# Designing an antibody Fv against a bacterial cytoplasmic protein

The target was a bacterial cytoplasmic protein, or possibly one domain of it: MEDLVPDPRYLLRLAKTTMPYGKYLGTLLVDLPEPYLVWMRQKGFPAGELGAMLQCIYEVKVNGLEYLFDPLRRR

The starting Fv, numbered sequentially along each chain, was: VH: QVQLPESGPRLVKPSETLSLTCSVSGESISSSNDIWTWIRQHPGKGLEWIGNIQYNGRTHYSPSLKTRLTISIDTSKNQFYLRLNSATAADTAVYYCARRHTPDDDPGGEATYMDVWGQGTTVTVSS VL: DIVMTQSPLSLPVTPGEPASISCRSSQSLQYSEDLLYLDWYLQKPGQSPQLLIYLASKRASGVPDRFSGSGSGTYFTLKISRVEAEDVGVYYCMQNRKLPLTFGQGTKVEIK

In silico complex, binder last:
């Protein structure tokens, strides 16, 4: 249960981070289309912190936990 | 073969709204691999990115134009649009629409480039 | 915003000779070893821009192999190994590392 609710500071960081390159340059990670995240998961997420954030976003979306970001998006 | 003709009034009076249409043919505008883009070229100057829109309506705008700028899309007409409010002489330019496309061998979209451009339409903002 | 500076701004050429255009950026365009977010476009007289090079060094479909791109970080070069008359026009570098997307001022290539 607690493993599915990240540190609030990390949640805020996830909610403010934008894709740093490619066709989604400038799009918030939380706003990436789920089919795109599914594709990335199948091919392997990028190395490093970006990959860890994308994997977290993927898990949030597929487990129906997007509501965790709702209060943070209004910021 | 993908084509992106621009259309709209060629003369706009100061303070009025500059409105342009890009009609996409040869491809559905609903493609998730493409980003529909407006770019302009001022007389005797270089190219300036205005903004872009994706099929789902998500936009990004140049900060210098953002307060006056609306880009919109109509997937049923296979068209996307530029509206620039409160036009001034500084908005006189050739306006291009362009497709920001992902290479066929990069479905993850790590690279994008503008591989198809419209022919351009000249808009003059003058009394 | 990332400022893109091209050199030279005007490049008179003799057909059959090599040509080289440089582009500098105010910030690194390199996301990783292989991701160099610099494109080159050519605008021939009376035409819309056309893509030549993406990711600093990759030629777009249909672009002759006399065009090559190189560079890293903040400095990039477009080379034409043997200029042909059809190569005249204005060459632009563009960065897509950060929004807003920005272009160089252009390099006008013309026959001497």
């Amino acid at each position: 249960m607690e493993d599915l609710v990240p540190d609030p500071r990390y949640l805020l960081r996830l909610a403010k981070t934008t894709m740093p390159y490619g066709k989604y340059l400038g799009t918030l990670l939380v706003d990436l289309p789920e089919p795109y995240l599914v594709w990335m998961r199948q091919k392997g997420f990028p190395a490093g912190e970006l990959g860890a954030m994308l994997q977290c976003i993927y898990e949030v979306k597929v487990n129906g936990l997007e509501y965790l970001f709702d209060p943070l998006r209004r910021r | 073969q993908v084509q992106l003709p621009e259309s709209g009034p060629r003369l706009v009076k100061p303070s009025e709204t500059l409105s342009l249409t890009c009609s996409v043919s040869g491809e559905s505008i609903s493609s998730s691999n493409d980003i529909w883009t407006w770019i302009r070229q001022h007389p005797g100057k270089g190219l300036e990115w205005i903004g872009n829109i994706q099929y789902n309506g998500r936009t990004h705008y140049s900060p210098s134009l953002k307060t006056r700028l609306t880009i919109s899309i109509d997937t049923s007409k296979n068209q996307f649009y530029l509206r620039l409010n409160s036009a001034t002489a500084a908005d006189t330019a050739v306006y291009y629409c362009a497709r920001r496309h992902t290479p066929d061998d990069d479905p993850g979209g790590e690279a994008t480039y503008m591989d198809v451009w419209g022919q351009g339409t000249t808009v003059t903002v003058s009394s | 915003d990332i400022v893109m500076t091209q050199s030279p701004l005007s490049l008179p050429v003799t057909p059959g000779e090599p040509a080289s255009i440089s582009c500098r950026s105010s910030q690194s365009l390199q996301y990783s070893e292989d991701l160099l977010y610099l494109d080159w476009y050519l605008q021939k007289p009376g035409q819309s821009p056309q893509l030549l090079i993406y990711l600093a060094s990759k030629r777009a479909s249909g672009v002759p192999d006399r065009f090559s791109g190189s560079g890293s970080g903040t400095y990039f070069t477009l080379k034409i190994s043997r200029v042909e008359a059809e190569d005249v026009g204005v060459y632009y570098c563009m960065q897509n590392r950060k929004l807003p997307l920005t272009f160089g001022q252009g390099t006008k290539v013309e026959i001497k």

All structures and outcomes here came from a prediction model rather than measurement, and real binding may differ.

## CDR-H3 and the neighbouring light-chain loops

Round 1 changed heavy-chain G to I at position 108 and E to L at position 110, both in CDR-H3. By the model, the result was much less likely to bind than the start. The backbone of G108 had hydrogen-bonded to target Y36, and E110 had packed against target Y21. The variant could not be placed reliably, so its contacts were unknown. A branched side chain may have restricted a turn that glycine allowed, though neither edit was isolated. The start remained the incumbent.

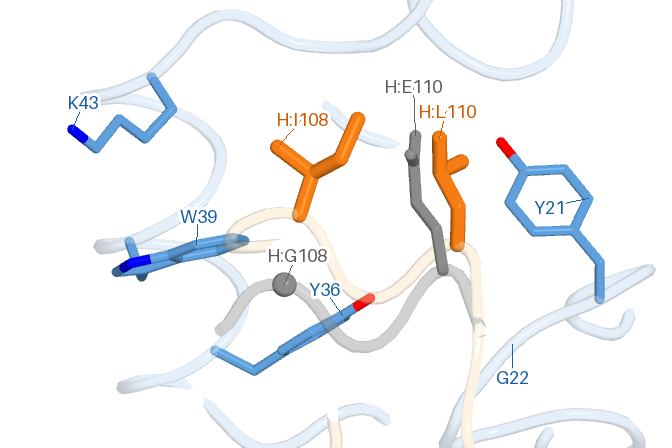
Heavy-chain G to I at position 108 and E to L at position 110 near target Y21 and Y36, with old side chains gray, new ones orange and target residues blue. The close-ups each come from a single predicted structure, whose polar contacts are dashed; a bond that most other predictions lack is treated as absent in the text.

Round 2 paired heavy-chain P to M at position 107 with light-chain Y to H at position 31, and the model judged binding less likely. P107 had grazed target K23 and W39, while Y31 in CDR-L1 had rested against target P20 and Y21. No dependable complex emerged. Losing proline's rigidity or tyrosine's larger ring could each have mattered.

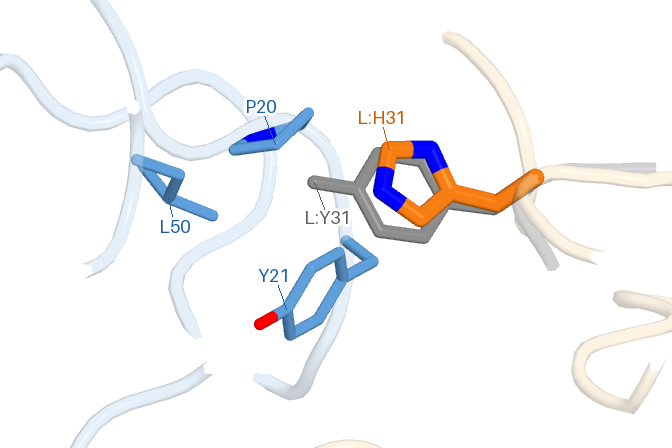
Light-chain Y to H at position 31, beside target P20, Y21 and L50.

Round 3 changed heavy-chain T to A at position 112 and Y to F at position 113. This design was more likely to bind, by the model, and became the incumbent. T112 had packed against target K23, and A112 lay against both G22 and K23, perhaps because a smaller side chain allowed a closer approach. Position 113 made no lasting contact either way.

Elsewhere, heavy-chain I35 gained packing with target Y24, and heavy-chain Q54 a hydrogen bond to target T27. Heavy-chain N33 now bonded to target K23 through its own backbone, while heavy-chain G109 lost its backbone bond to that lysine.

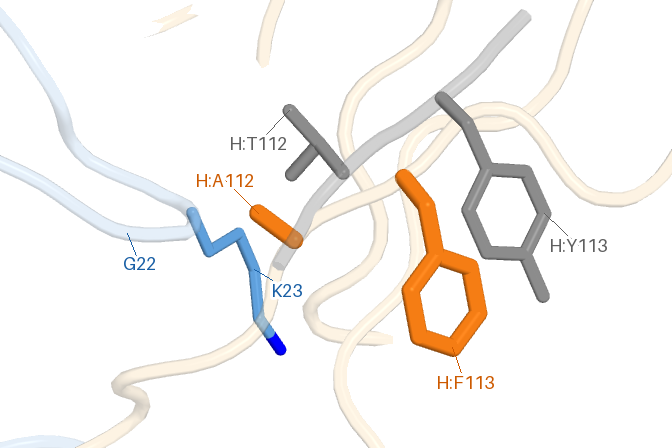
Heavy-chain T to A at position 112 and Y to F at position 113, with target G22 and K23.

Round 4 combined heavy-chain E to W at position 110 with light-chain K to L at position 98. Binding became much less likely in the model. E110 had lain against target Y21, and K98 in CDR-L3 had only brushed target L25. Tryptophan may have been too bulky, but the new arrangement was too uncertain to tell.

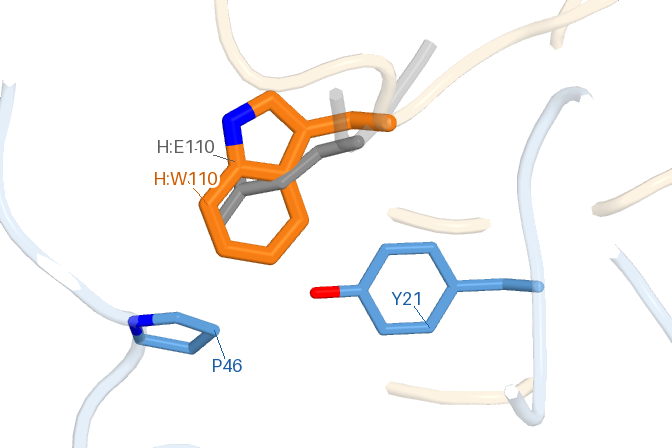
Heavy-chain E to W at position 110, with target Y21 and P46.

## Around target K23 and L25

In round 5, heavy-chain N to K at position 33 and Q to R at position 54 left the design much less likely to bind, by the model. N33 in CDR-H1 had bonded to target K23, and Q54 in CDR-H2 had engaged target Y24 and T27. No trustworthy pose remained. Adding positive charges near a target lysine plausibly caused repulsion.

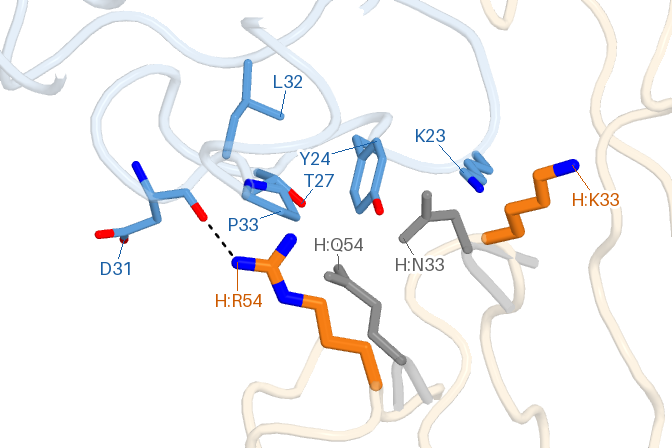
Heavy-chain N to K at position 33 and Q to R at position 54, near target K23, Y24 and T27.

Round 6 changed heavy-chain T to V at position 102 and D to E at position 104, in CDR-H3. The model rated this variant less likely to bind. V102 packed against target K23, which threonine had only skimmed, but E104 lost aspartate's faint contact with target W39 and K43. The bond from heavy-chain N33 to target K23 also disappeared, as did packing between heavy-chain H60 and target T27. The local gain apparently did not repay these losses.

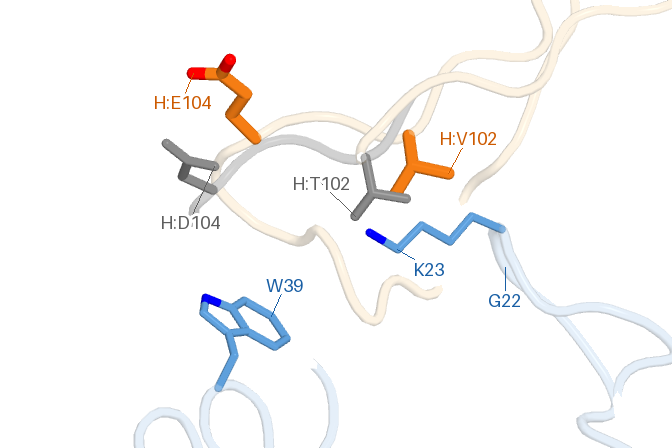
Heavy-chain T to V at position 102 and D to E at position 104, with target G22, K23 and W39.

Round 7 brought heavy-chain N to Y at position 33 and light-chain L to W at position 101, making predicted binding much less likely. N33 had made its backbone bond to target K23, and L101 in CDR-L3 had lightly touched target L25. The model found no convincing placement, so crowding by the two large rings was only a possible explanation.

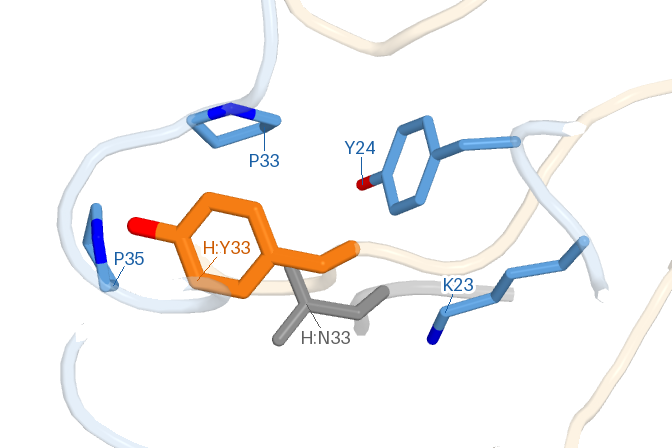
Heavy-chain N to Y at position 33, near target K23, Y24 and P33.

The edits of round 8 were heavy-chain G to S at position 109 and light-chain L to I at position 99. By the model, the pair was far less likely to bind. G109 had made glancing contacts with target Y21, G22, K23, Y36 and W39, and L99 had packed against target L25. The new pose was unreliable. A glycine with so many neighbours may have had no room for a side chain, or isoleucine's earlier branch may have fitted poorly.

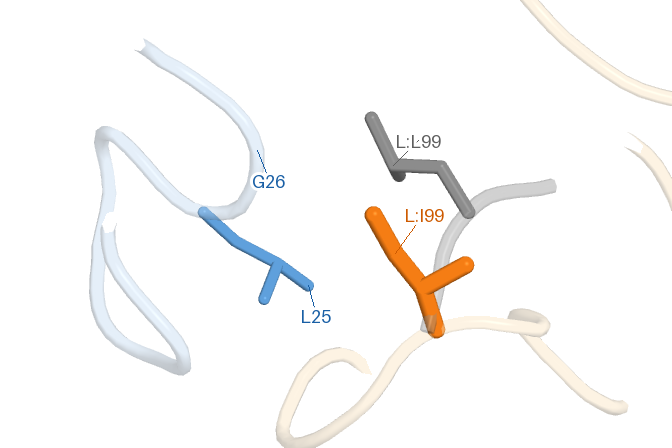
Light-chain L to I at position 99, beside target L25 and G26.

## Target P20 to D31 and the adjoining surface

Round 9 joined heavy-chain I to Y at position 35 with light-chain R to L at position 97, and binding was less likely by the model. In CDR-H1, Y35 exchanged isoleucine's packing against target K23 and Y24 for a hydrogen bond to target T27, while heavy-chain Q54 lost its hold on Y24 and T27. In CDR-L3, R97 had hydrogen-bonded to the backbone of target P20. Leucine's side chain could not do that and merely grazed the area. Gains elsewhere, including heavy-chain P107 against target W39, did not compensate.

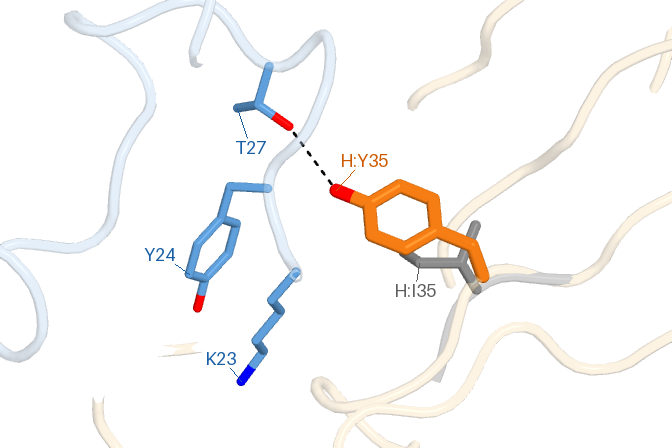
Heavy-chain I to Y at position 35 near target K23, Y24 and T27, with the old binder laid onto the new pose.

Round 10 changed heavy-chain G to W at position 108 and light-chain Y to W at position 37. The model found this design much less likely to bind. G108 had skirted target Y21, Y36, W39 and M40, whereas W108 made a backbone hydrogen bond to Y36 and packed against target F45 and P46. Light-chain W37 kept tyrosine's contact with target Y21. These richer contacts did not explain the outcome.

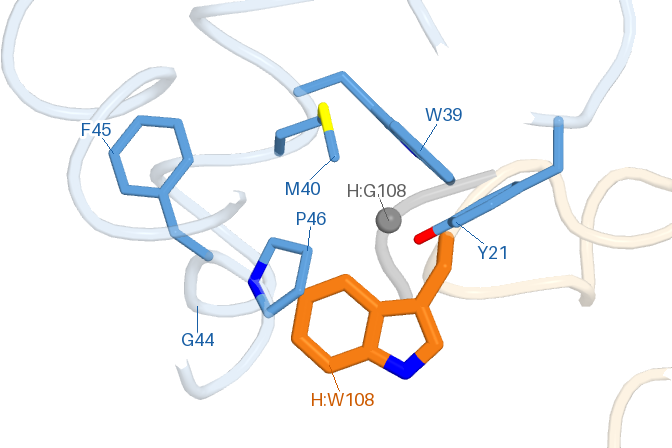
Heavy-chain G to W at position 108, with target W39, M40, F45 and P46.

Round 11 tried heavy-chain R to K at position 58 and light-chain L to M at position 101. Predicted binding was about as likely as before, and the incumbent stayed. K58 preserved arginine's packing and salt bridge with target D31, suggesting that either positive side chain served. M101 lost a marginal contact with target L25.

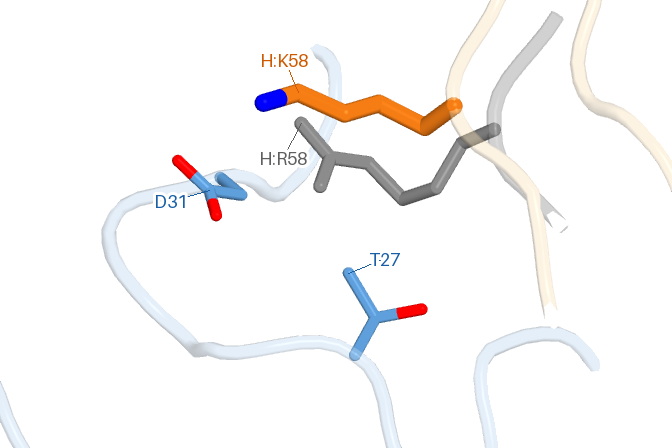
Heavy-chain R to K at position 58, beside target T27 and D31.

In round 12, heavy-chain H to N at position 60 came with light-chain Y to K at position 37, and the model made binding far less likely. H60 in CDR-H2 had bonded to the backbone of target G26 and lain against G26 and T27, while Y37 had met target Y21. The variant had no reliable pose. Both edits removed rings, whose flat surfaces may have been needed.

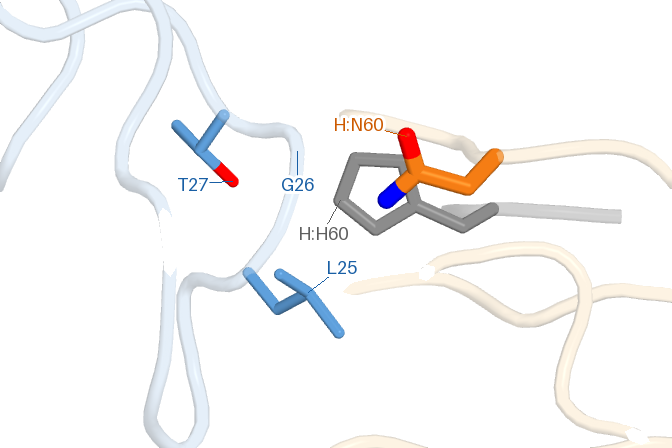
Heavy-chain H to N at position 60, near target L25, G26 and T27.

Round 13 changed heavy-chain P to I at position 103 and light-chain R to K at position 97. The variant was much less likely to bind, by the model. P103 in CDR-H3 had just reached target W39, and R97 had bonded to the backbone of target P20. The new contacts could not be trusted. Proline may have shaped the loop, or lysine may have kept the charge without matching arginine's hydrogen-bonding geometry.

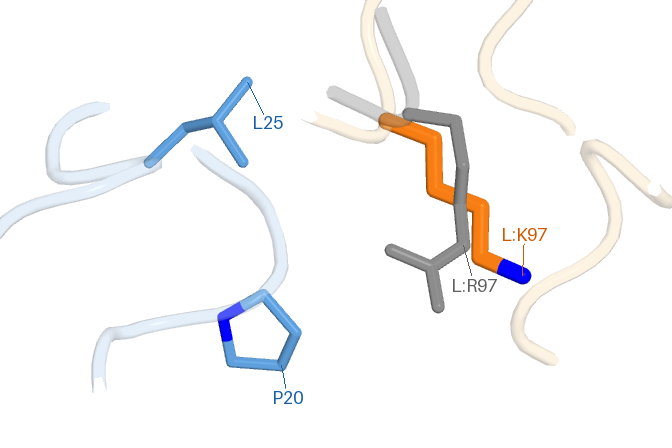
Light-chain R to K at position 97, with target P20 and L25.

## CDR-H1 and CDR-H3 at target Y21 to Y24

Round 14 changed heavy-chain N to D at position 33 and I to Q at position 35. The model judged this design more likely to bind, and it replaced the round 3 incumbent. In place of asparagine's backbone bond, D33 formed a salt bridge with target K23 and a hydrogen bond to target Y24. Q35 traded packing against those residues for a bond to the K23 backbone.

Heavy-chain P107 and G109 and light-chain Y37 gained contacts, while heavy-chain Q54, H60 and E110 lost some packing. Pairing an acid with the lysine was a plausible benefit, although this round could not separate the edits.

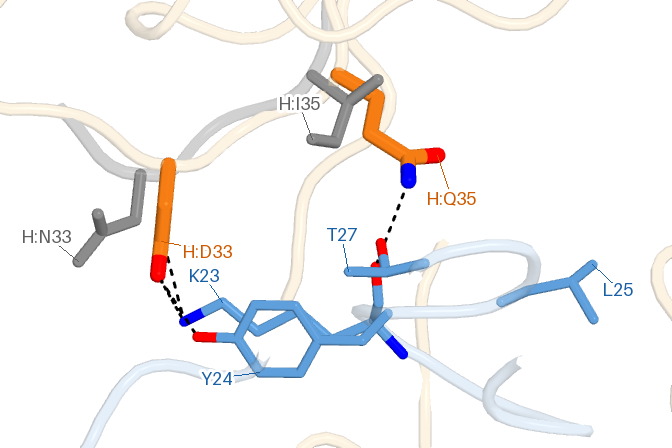
Heavy-chain N to D at position 33 and I to Q at position 35 near target K23 and Y24, with the old binder laid onto the new pose.

Round 15 combined heavy-chain Q to I at position 35 with A to V at position 112, leaving binding less likely in the model. I35 packed against target K23 instead of bonding to its backbone. V112 pressed against target G22 and K23, which alanine only brushed in this incumbent, and heavy-chain D33 lost its bond to target Y24. Valine's extra bulk may have disturbed the fit.

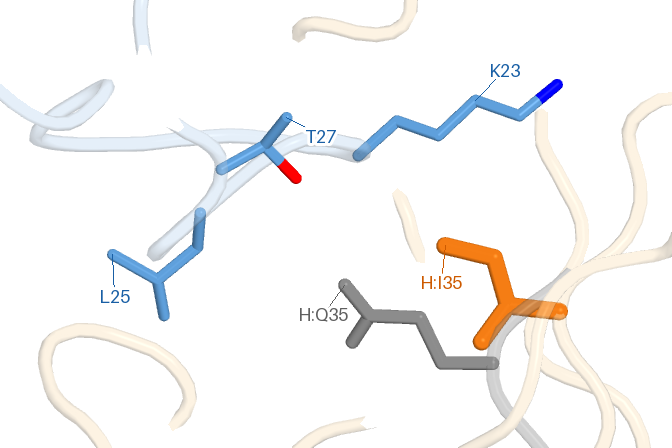
Heavy-chain Q to I at position 35, with target K23, L25 and T27.

Round 16 changed heavy-chain D to N at position 33 and E to K at position 110. By the model, binding was much less likely. Neutral N33 kept a hydrogen bond to target K23 but lost the salt bridge and the bond to target Y24. K110 grazed target Y21 and G22, much as glutamate had grazed G22. Target G22 also gained packing from heavy-chain A112 and lost it from light-chain Y37. The missing salt bridge was the clearest suspect.

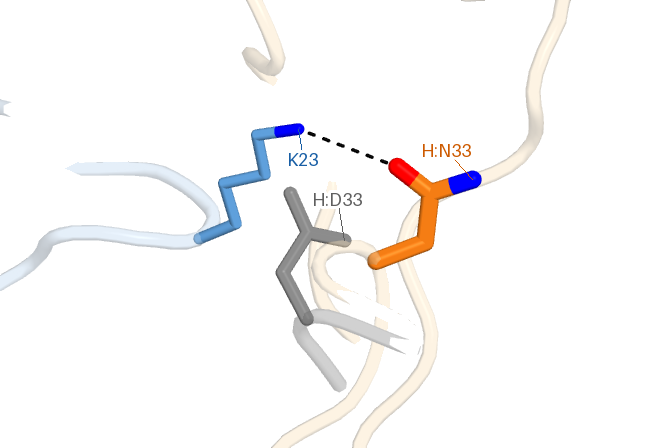
Heavy-chain D to N at position 33 beside target K23, with the old binder laid onto the new pose.

Round 17 paired heavy-chain E to K at position 110 with A to V at position 112, and the model rated the design less likely to bind. Both positions went from faint contact to packing, K110 against target Y21 and V112 against target G22 and K23. However, heavy-chain T102 lost its packing with K23, again hinting that valine interfered around the lysine.

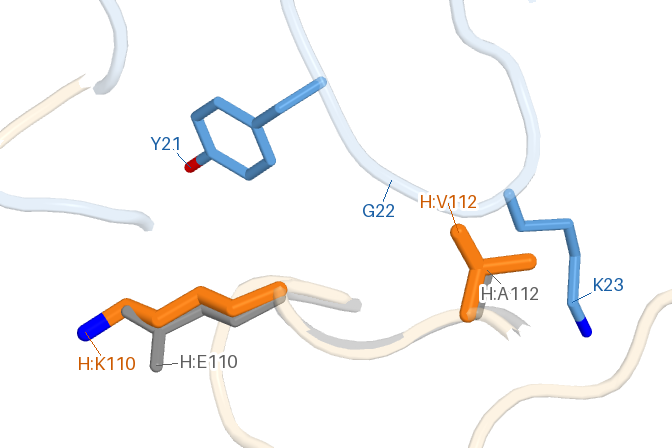
Heavy-chain E to K at position 110 and A to V at position 112 near target Y21, G22 and K23, with the old binder laid onto the new pose.

Round 18 combined heavy-chain Q to I at position 35 with E to K at position 110. The result was more likely to bind, by the model, and became the incumbent. I35 replaced glutamine's hydrogen bond with packing against target K23 and Y24. K110 lay against target Y21, as lysine's long hydrocarbon stem permits, whereas glutamate had only skimmed G22.

Heavy-chain D33 added a backbone bond to target K23, and heavy-chain Q54 and Y55 gained packing with target Y24 and P33, respectively, while heavy-chain P107, G108 and G109 each gave up a contact. Both edits had fared worse alongside V112, which implicated the valine without showing which of them helped here.

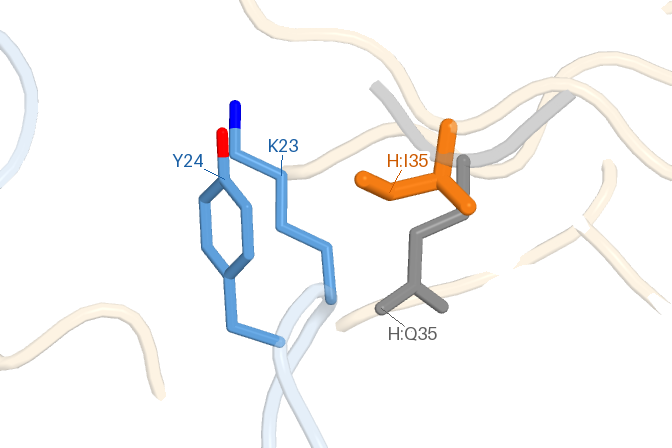
Heavy-chain Q to I at position 35 near target K23 and Y24, with the old binder laid onto the new pose.

## The whole interface

The round 18 design was the best overall, with a confidently predicted interface, and was far more likely to bind than the start, by the model. It carried heavy-chain N to D at position 33, E to K at position 110, T to A at position 112 and Y to F at position 113.

Its sequence was: VH: QVQLPESGPRLVKPSETLSLTCSVSGESISSSDDIWTWIRQHPGKGLEWIGNIQYNGRTHYSPSLKTRLTISIDTSKNQFYLRLNSATAADTAVYYCARRHTPDDDPGGKAAFMDVWGQGTTVTVSS VL: DIVMTQSPLSLPVTPGEPASISCRSSQSLQYSEDLLYLDWYLQKPGQSPQLLIYLASKRASGVPDRFSGSGSGTYFTLKISRVEAEDVGVYYCMQNRKLPLTFGQGTKVEIK

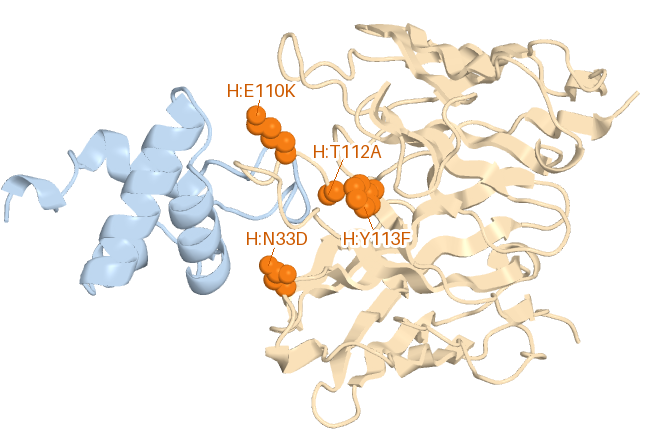
The final complex, with the target pale blue, the binder pale orange and side chains that differ from the start as orange spheres.

The predictions favored a binder that surrounded target K23, with an acid at heavy-chain position 33, a hydrophobic isoleucine at 35 and a small alanine at 112. Heavy-chain R100 and T102 completed that packing. In CDR-H2, they favored keeping the hydrogen-bonding Q54 and H60 against target T27 and G26, and a positive side chain at position 58 opposite target D31.

Target Y21 was best served by the light-chain tyrosines at 31 and 37, joined by heavy-chain K110 when D33, I35 and A112 were also present. The preferred designs retained light-chain R97 for the backbone of target P20 and light-chain L99 for target L25.

Because edits came in pairs, the things to avoid were inferences. The predictions disfavored designs with lysine or tyrosine at heavy-chain position 33, valine at 112, leucine or tryptophan at 110, or replacements for the CDR-H3 prolines at 103 and 107 and glycines at 108 and 109. Overall, they favored matched charges and a close fit over added bulk.